A tyrosine on a helix of the target, a HEPN domain-containing protein from Bacteroidales, marks this site. Aliphatic side chains lie around it, with an arginine toward one end of the helix and an aspartate toward the other.

Target: MTDEERRALVSLRLQNAKDTLIELPVLIEHGFWNTTVSRMYYACYYAVAALLLKHGICVKTHSGIRQAFSKEFVLTGQIDKEQSKFYSNLYANRQSGDYDDFIMMNEDKVRELYPKAVVFIDIIERLINEDL

Starting antibody Fv: VH: QVQLVQSGAEVKKPGASVKVSCKASGYTFTDDDINWMRQAPGQGLEWMGWIDPKKGEPTYADKFQGRVTFTLDTSISTAYMELSRLRSDDTAVYYCARYGWLTLGFDYWGQGTLVTVSS VL: DVVMTQSPLSLPVTLGQPASISCRSSQSRGRSSSLLFLHWYLQKPGQSPQLLIYLVPIRLSGVPDRFSGSGSGTDFTLKISRVEAEDVGVYYCMQTSEDSITFGQGTKLEIK

Co-folded model of the target and the binder:
């Protein structure tokens, strides 16, 4: 992959994250709590995937992305441990919701998570753009 | 339907205190923080701080620390701001606003309360 | 402490023409990790401020699509594609961070 192709794909993935984040207010207004948390996770996932790709890290599994993010950005101190904890929590909530098990999302849970997702994606975007 | 209604205008002498009320309706009062701002005549907006209505925990902007007190009466969905040891440069319109969890900004404002401090 | 600087402070605009308002944040050297979310408000004459754009670039429901917000990092812009008479007032940017909320000085938009 050329540097130009990498920059274009990083921009696309970051834009996907931001577009997904913009969907959340509409879902919240309609009370689609499980869907909101699922889309929230994917917004954060796209942002993390963009950050990893910018640094030449190409991982295709959700678990691999989470592990690479922790190794390259959290353990190095570039991203606060609270952000890693938040992302891991979203990852766990997505798995529960995807299997339609006993854990149902509600307004209170979305109210807790949504502001954190906004902050998380902003942090990732700043890191992607830091050397500009 | 969200509405914040503030108490009426006040005239105070220097050294006195003023207490402005902000009554919320149309939402669950304990769900969203109440913030206080002021605006001196012909000037811009200035943030004074907030109160968490669930915990009753205030946070004050440094400039107002020690002179302002935020309190609540959750039984009537009302927030209060009290400013003590008033000076003439405290003359302003005082606003309450809801910090919306969705917008992470002030999506609803009270109508404002003019406080005039003059001898 | 974050200082928000708006430009211009006074903005006379011909009806139907575009308008653009700039908002720039200061950052102290010890605060490189501080988060900055930006919002735009309009205070019409004799009224309380009203939210237009939150978490730039999101338009609040009911705000006309002639209003748009853009920018990131420290530099943000509010644009009005075609100014209408009802757009008259003072525009404020506002930043939110973990420990502070700061308004810009305001930009007075007038029809001329």
């Amino acid at each position: 992959m050329t540097d130009e192709e990498r920059r274009a794909l990083v921009s696309l993935r970051l834009q996907n994250a931001k577009d997904t984040l913009i969907e959340l207010p509409v879902l919240i207004e309609h009370g689609f709590w499980n869907t909101t948390v699922s889309r929230m996770y994917y917004a954060c996932y796209y942002a993390v995937a963009a950050l990893l790709l910018k640094h030449g890290i190409c991982v295709k599994t959700h678990s691999g992305i989470r592990q690479a993010f922790s190794k390259e950005f959290v353990l190095t101190g570039q991203i606060d441990k609270e952000q890693s904890k938040f992302y891991s929590n979203l990852y766990a909530n997505r798995q529960s919701g995807d299997y339609d098990d006993f854990i149902m999302m509600n307004e209170d849970k979305v109210r807790e998570l949504y502001p954190k997702a906004v902050v998380f994606i902003d942090i990732i975007e700043r890191l992607i753009n830091e050397d500009l | 339907q969200v509405q914040l209604v503030q108490s009426g205008a006040e005239v105070k002498k220097p050294g006195a205190s003023v207490k402005v009320s902000c009554k919320a309706s149309g939402y669950t009062f304990t769900d969203d923080d109440i913030n206080w701002m002021r605006q001196a005549p012909g000037q811009g907006l200035e943030w004074m701080g907030w109160i968490d209505p669930k915990k009753g925990e205030p946070t004050y902007a440094d400039k107002f620390q020690g002179r302002v007190t935020f309190t609540l009466d959750t039984s009537i969905s009302t927030a209060y701001m009290e400013l003590s040891r008033l000076r003439s440069d405290d003359t302003a319109v005082y606003y309450c606003a809801r910090y919306g969890w969705l917008t992470l900004g002030f999506d609803y404002w009270g109508q404002g309360t003019l406080v005039t401090v003059s001898s | 402490d974050v200082v928000m600087t708006q430009s211009p402070l006074s903005l006379p605009v011909t009806l139907g023409q575009p308008a653009s308002i700039s908002c720039r944040s200061s950052q102290s050297r010890g605060r490189s990790s501080s988060l900055l979310f930006l919002h735009w408000y309009l205070q019409k004459p004799g009224q309380s401020p009203q939210l237009l754009i939150y978490l730039v670039p999101i338009r609040l429901s009911g705000v006309p699509d002639r209003f748009s917000g853009s920018g990131s990092g420290t530099d943000f812009t509010l644009k009005i594609s075609r100014v209408e008479a009802e757009d008259v007032g003072v525009y404020y940017c506002m930043q939110t961070s973990e420990d502070s909320i700061t308004f810009g000085q305001g930009t007075k938009l007038e029809i001329k």

Every structure and outcome here is a model's prediction, untested by experiment. Numbering is sequential along each chain. HC and LC mark the binder's heavy and light chains, and untagged residues, such as that tyrosine, Y114, are the target's.

## Step 1: HC W101->P

HC W101, in CDR-H3, lies against target residues I28, V110, R111 and Y114. What happens with proline in its place?

The variant is predicted to bind far worse than the start, with no reliable placement on the target. Proline probably both removes a broad contact surface and constrains the loop.

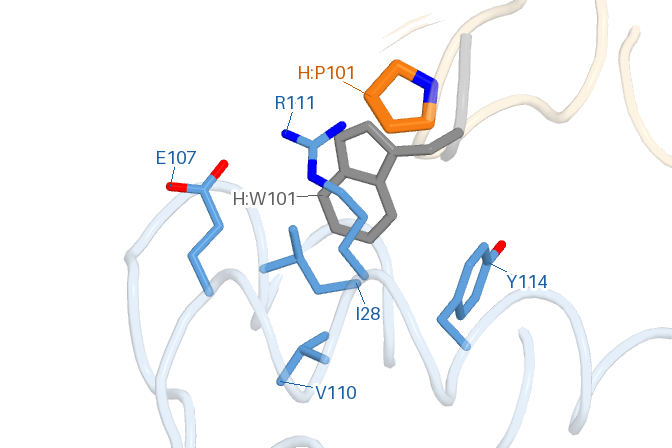
HC W101->P overlaid on the earlier pose, with the old side chain gray, the new one orange, and target I28, V110, R111 and Y114 blue. In every panel, a dashed line is a polar contact in that particular model; a bond that most other predictions lack is treated as absent in the text.

## Step 2: HC L102->V

HC L102 touches P25, I28 and Y114, with a backbone hydrogen bond to Y114. How does the shorter valine fare?

It ranks better and becomes the running best. The contacts are unchanged and do not explain the gain, though a compact, branched side chain may steady the loop.

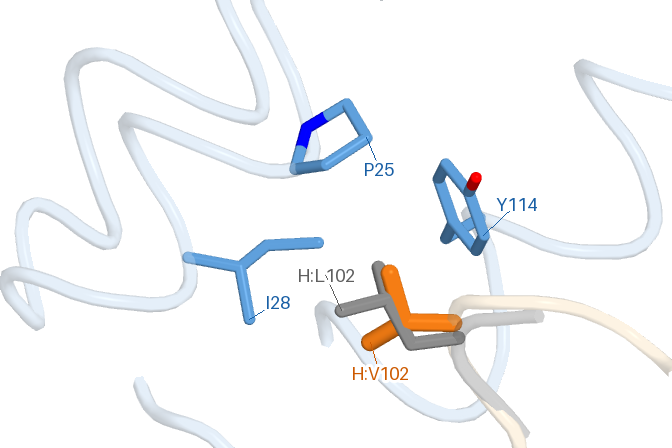
HC L102->V beside target P25, I28 and Y114.

## Step 3: HC W101->V

Can valine stand in for HC W101 against I28, V110, R111 and Y114?

This is a far poorer predicted binder than the running best. No dependable pose emerges, suggesting that a small hydrophobic group cannot span this patch.

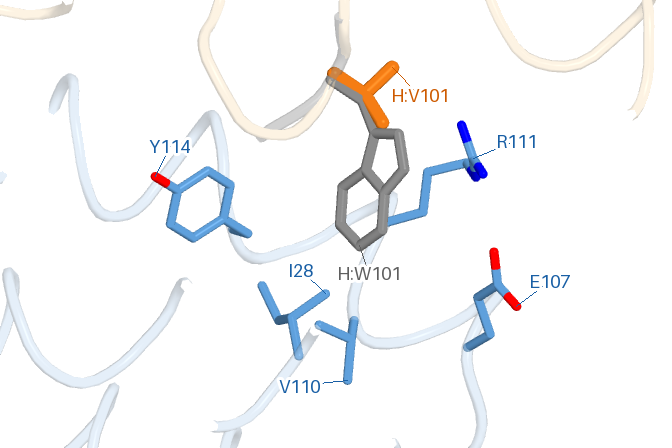
HC W101->V overlaid on the earlier pose, near target I28, V110, R111 and Y114.

## Step 4: HC W101->D

The patch under HC W101 includes the positively charged R111. What does an aspartate do there?

The design ranks far worse, and its binding position is uncertain. Any attraction to R111 is probably outweighed by losing the ring and bringing a charge near I28 and V110.

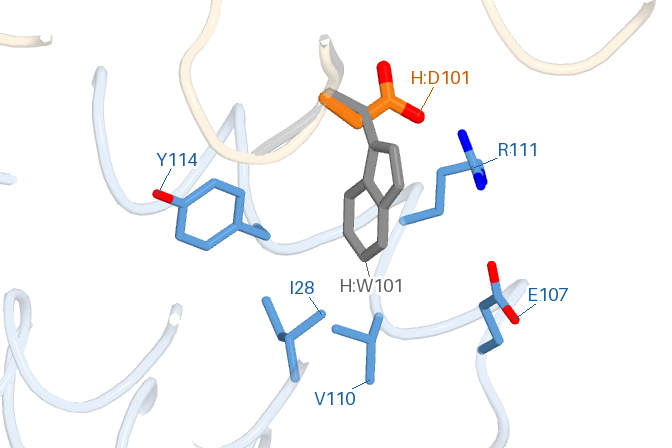
HC W101->D overlaid on the earlier pose, near target I28, E107, V110 and R111.

## Step 5: HC W101->Y

How does another aromatic, tyrosine, compare with HC W101 on I28, V110, R111 and Y114?

The two rank about the same, and tryptophan stays. Tyrosine keeps those contacts and also reaches P115, so its ring appears adequate in this version of the binder.

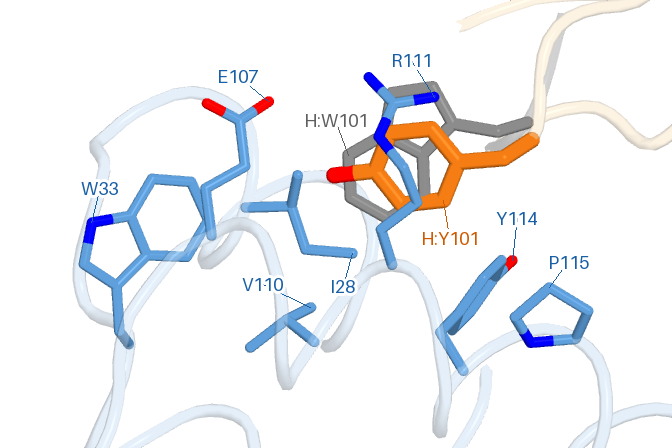
HC W101->Y among target I28, V110, R111, Y114 and P115.

## Step 6: LC L35->S

In the running best, LC L35 of CDR-L1 rests against D122 and R126. What follows from substituting serine?

Predicted binding is better, and the substitution is carried forward. Serine touches D122 and hydrogen-bonds to it. A small polar group probably suits these charged surroundings better than leucine does.

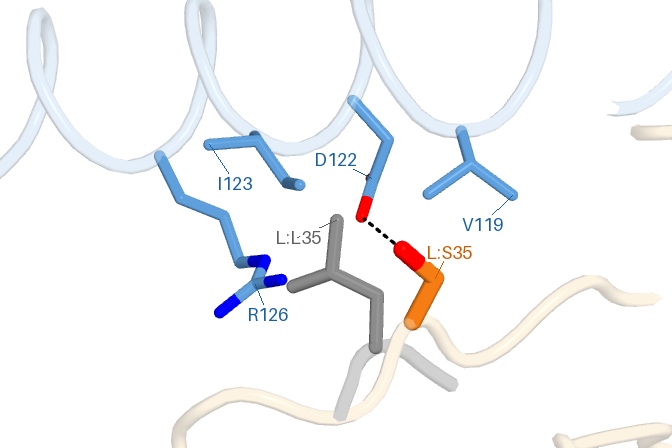
LC L35->S near target V119, D122, I123 and R126.

## Step 7: HC W101->Y

With LC S35 in place, HC W101 still covers I28, V110, R111 and Y114. How does tyrosine do now?

It ranks far worse. Tyrosine retains only R111, and LC Y54 loses contact with P25. The earlier tie evidently depends on the rest of the binder, perhaps through a shift in how it sits.

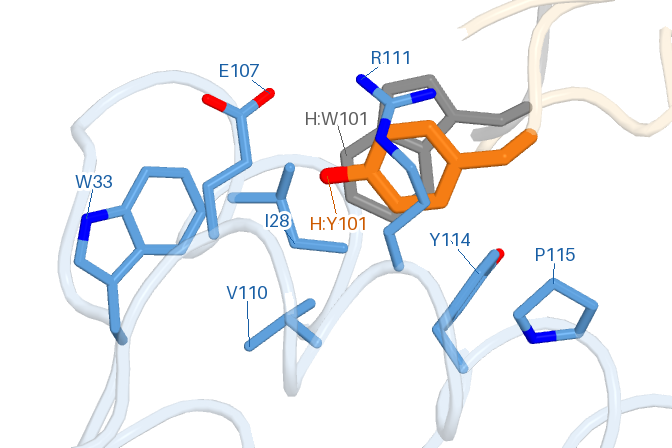
HC W101->Y with target I28, V110, R111 and Y114.

## Step 8: LC F37->Y

LC F37, in CDR-L1, meets V118, V119 and D122. What is the effect of adding a hydroxyl to its ring?

The result is a far poorer predicted binder. Tyrosine keeps V118 and D122 but not V119. The longer side chain and its polar tip may be hard to accommodate against the helix.

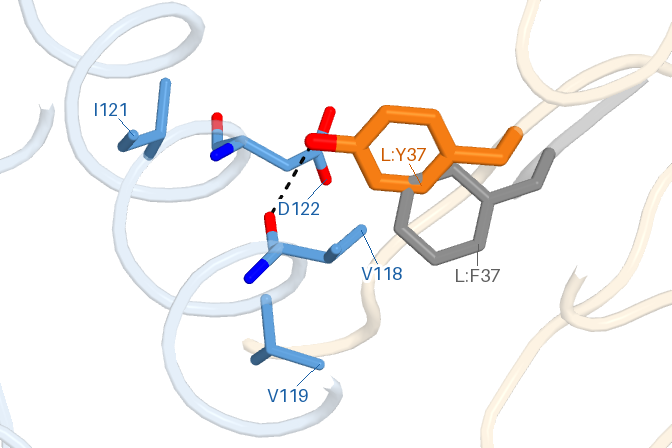
LC F37->Y beside target V118, V119, I121 and D122.

## Step 9: LC I58->V

LC I58, in CDR-L2, leans on I22. Does trimming it to valine matter?

The trimmed design is predicted to bind worse. Valine still reaches I22, but presumably covers less of its hydrophobic surface.

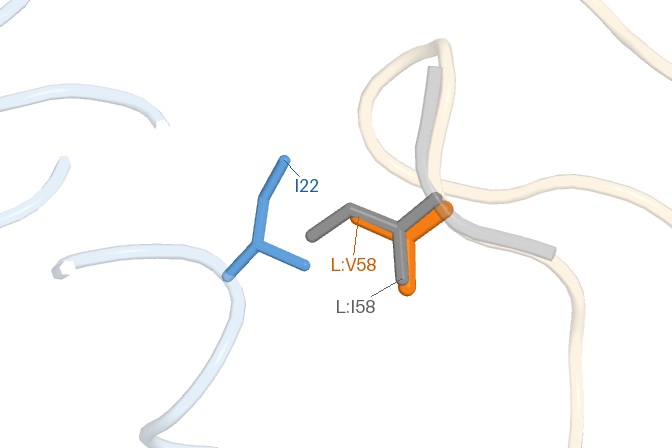
LC I58->V next to target I22.

## Step 10: LC S34->F

LC S34, in CDR-L1, only grazes R126. What does a large phenylalanine bring?

It ranks worse. The ring makes just as marginal a contact with R126, although neighbouring LC S35 now touches V119. The added hydrophobic bulk probably stays exposed to water.

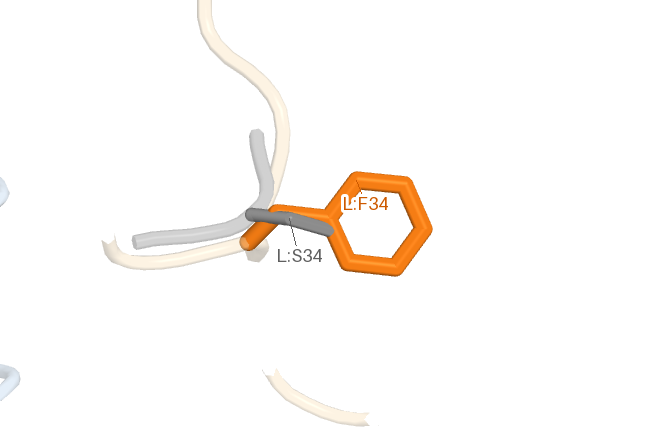
LC S34->F, with no target residue near enough to show.

## Step 11: LC F37->L

What if leucine replaces the ring of LC F37 against V118, V119 and D122?

This is a better predicted binder and the new running best. Leucine holds V118 and D122. Backbone hydrogen bonds appear from LC L36 to D122 and from framework LC G73 to R126, while LC S35 loses its hydrogen bond to D122. Both leucine and tyrosine give up V119, so that loss cannot explain their opposite outcomes. More likely, the smaller side chain lets the nearby backbone settle against the helix.

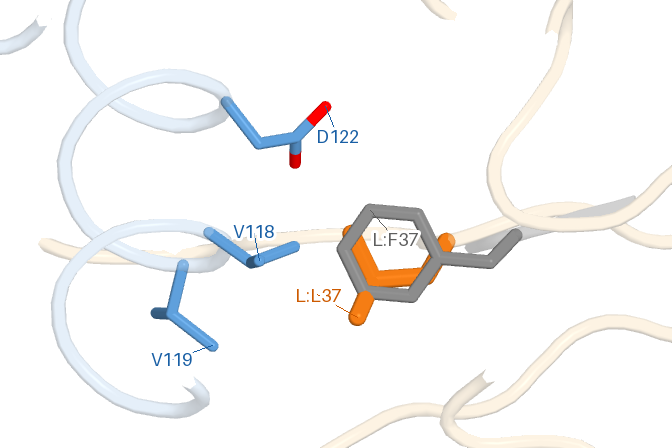
LC F37->L against target V118, V119 and D122.

## Step 12: HC V102->L

HC V102 contacts P25, I28 and Y114 and has the backbone hydrogen bond to Y114. With the light chain altered, how does a return to leucine compare?

The design ranks worse, so valine stays. Leucine preserves I28, Y114 and the hydrogen bond, but both it and LC Y54 lose P25. Together with step 2, this suggests that the shorter side chain fits better.

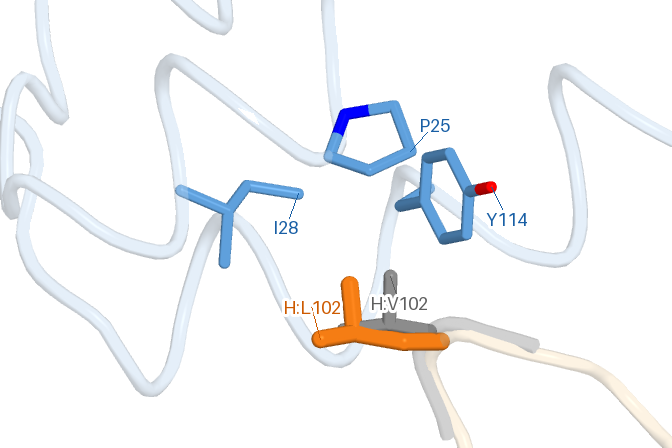
HC V102->L beside target P25, I28 and Y114.

## Step 13: HC D32->E

HC D32, in CDR-H1, forms a salt bridge with R111. Is glutamate, with the same charge, equivalent?

Glutamate is predicted to bind worse. The salt bridge survives, but LC Y54 parts from P25. Accommodating the extra length may nudge the whole binder.

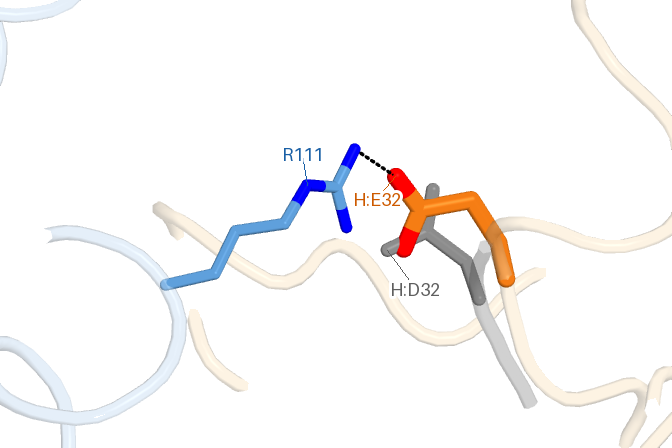
HC D32->E facing target R111.

## Step 14: HC W101->Y

The running best now carries LC L37, and HC W101 still lies on I28, V110, R111 and Y114. What does tyrosine do in this setting?

The variant ranks far worse. Tyrosine touches R111, Y114 and P115 but misses I28 and V110, and the bond from LC G73 to R126 disappears. Tyrosine ties only where it keeps I28 and V110, which tryptophan's larger ring system seems to reach more dependably.

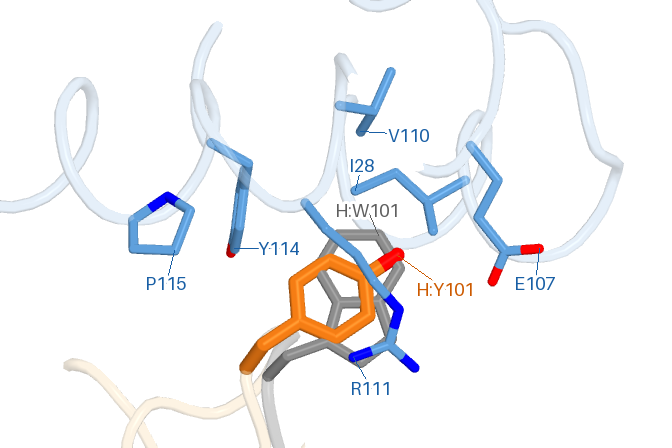
HC W101->Y near target I28, V110, R111, Y114 and P115.

## Step 15: LC G30->S

LC G30, in CDR-L1, has no lasting contact with the target. Does serine change anything?

The ranking is essentially unchanged, and glycine stays. Serine finds no consistent partner either, which probably explains the tie.

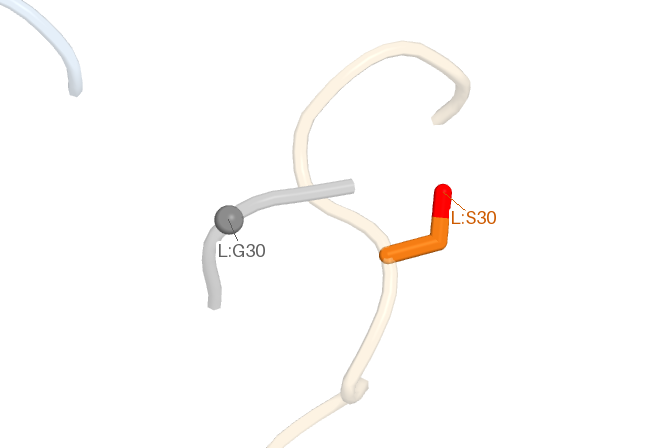
LC G30->S, with the old binder overlaid on the new pose and no target residue near enough to show.

## Step 16: LC S35->E

LC S35 sits against D122, on a stretch of helix bearing both charges. How does glutamate fare?

It makes a far poorer predicted binder, and serine stays. Glutamate lands close to E125, and LC G73 loses its backbone hydrogen bond to R126. Repulsion between the acids is the likely cause.

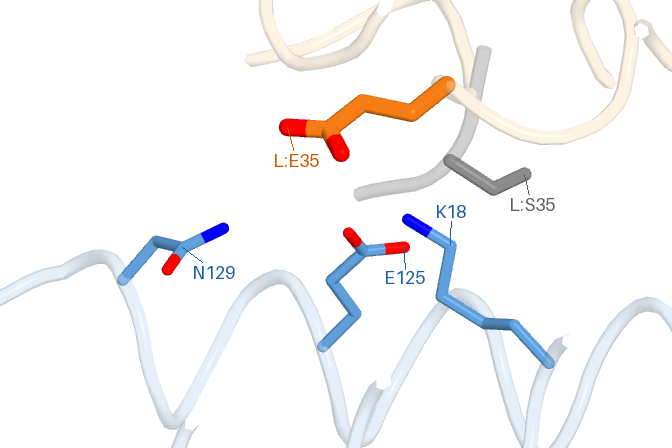
LC S35->E near target K18, E125 and N129, with the old binder overlaid on the new pose.

## What the target wants

The best design overall comes from step 11. It combines HC L102->V, LC L35->S and LC F37->L, ranks far better than the start, and has a confidently predicted interface.

Final design: VH: QVQLVQSGAEVKKPGASVKVSCKASGYTFTDDDINWMRQAPGQGLEWMGWIDPKKGEPTYADKFQGRVTFTLDTSISTAYMELSRLRSDDTAVYYCARYGWVTLGFDYWGQGTLVTVSS VL: DVVMTQSPLSLPVTLGQPASISCRSSQSRGRSSSSLLLHWYLQKPGQSPQLLIYLVPIRLSGVPDRFSGSGSGTDFTLKISRVEAEDVGVYYCMQTSEDSITFGQGTKLEIK

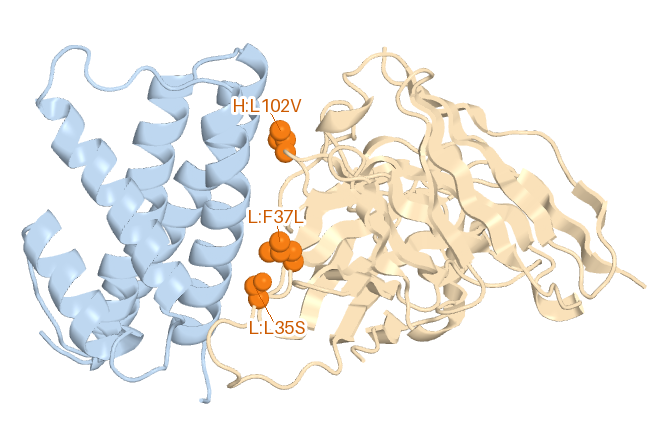
The final complex, with the target pale blue, the binder pale orange and the side chains that differ from the start as orange spheres.

The predictions favor tryptophan at HC 101, spanning I28, V110, R111 and Y114, beside a compact valine at HC 102. HC D31 and HC D32 form salt bridges with R111, and aspartate is preferred to glutamate at HC 32. HC L104 and LC L55 on V118, and LC Y54 on P25, also contribute contacts but are never varied.

On the light chain, the predictions favor isoleucine at LC 58 against I22, a small polar serine at LC 35 and leucine at LC 37, with the nearby backbone hydrogen-bonding to D122 and R126. They argue against replacing HC W101, even with tyrosine, against aromatic bulk at LC 34 or LC 37, and against a negative charge at LC 35.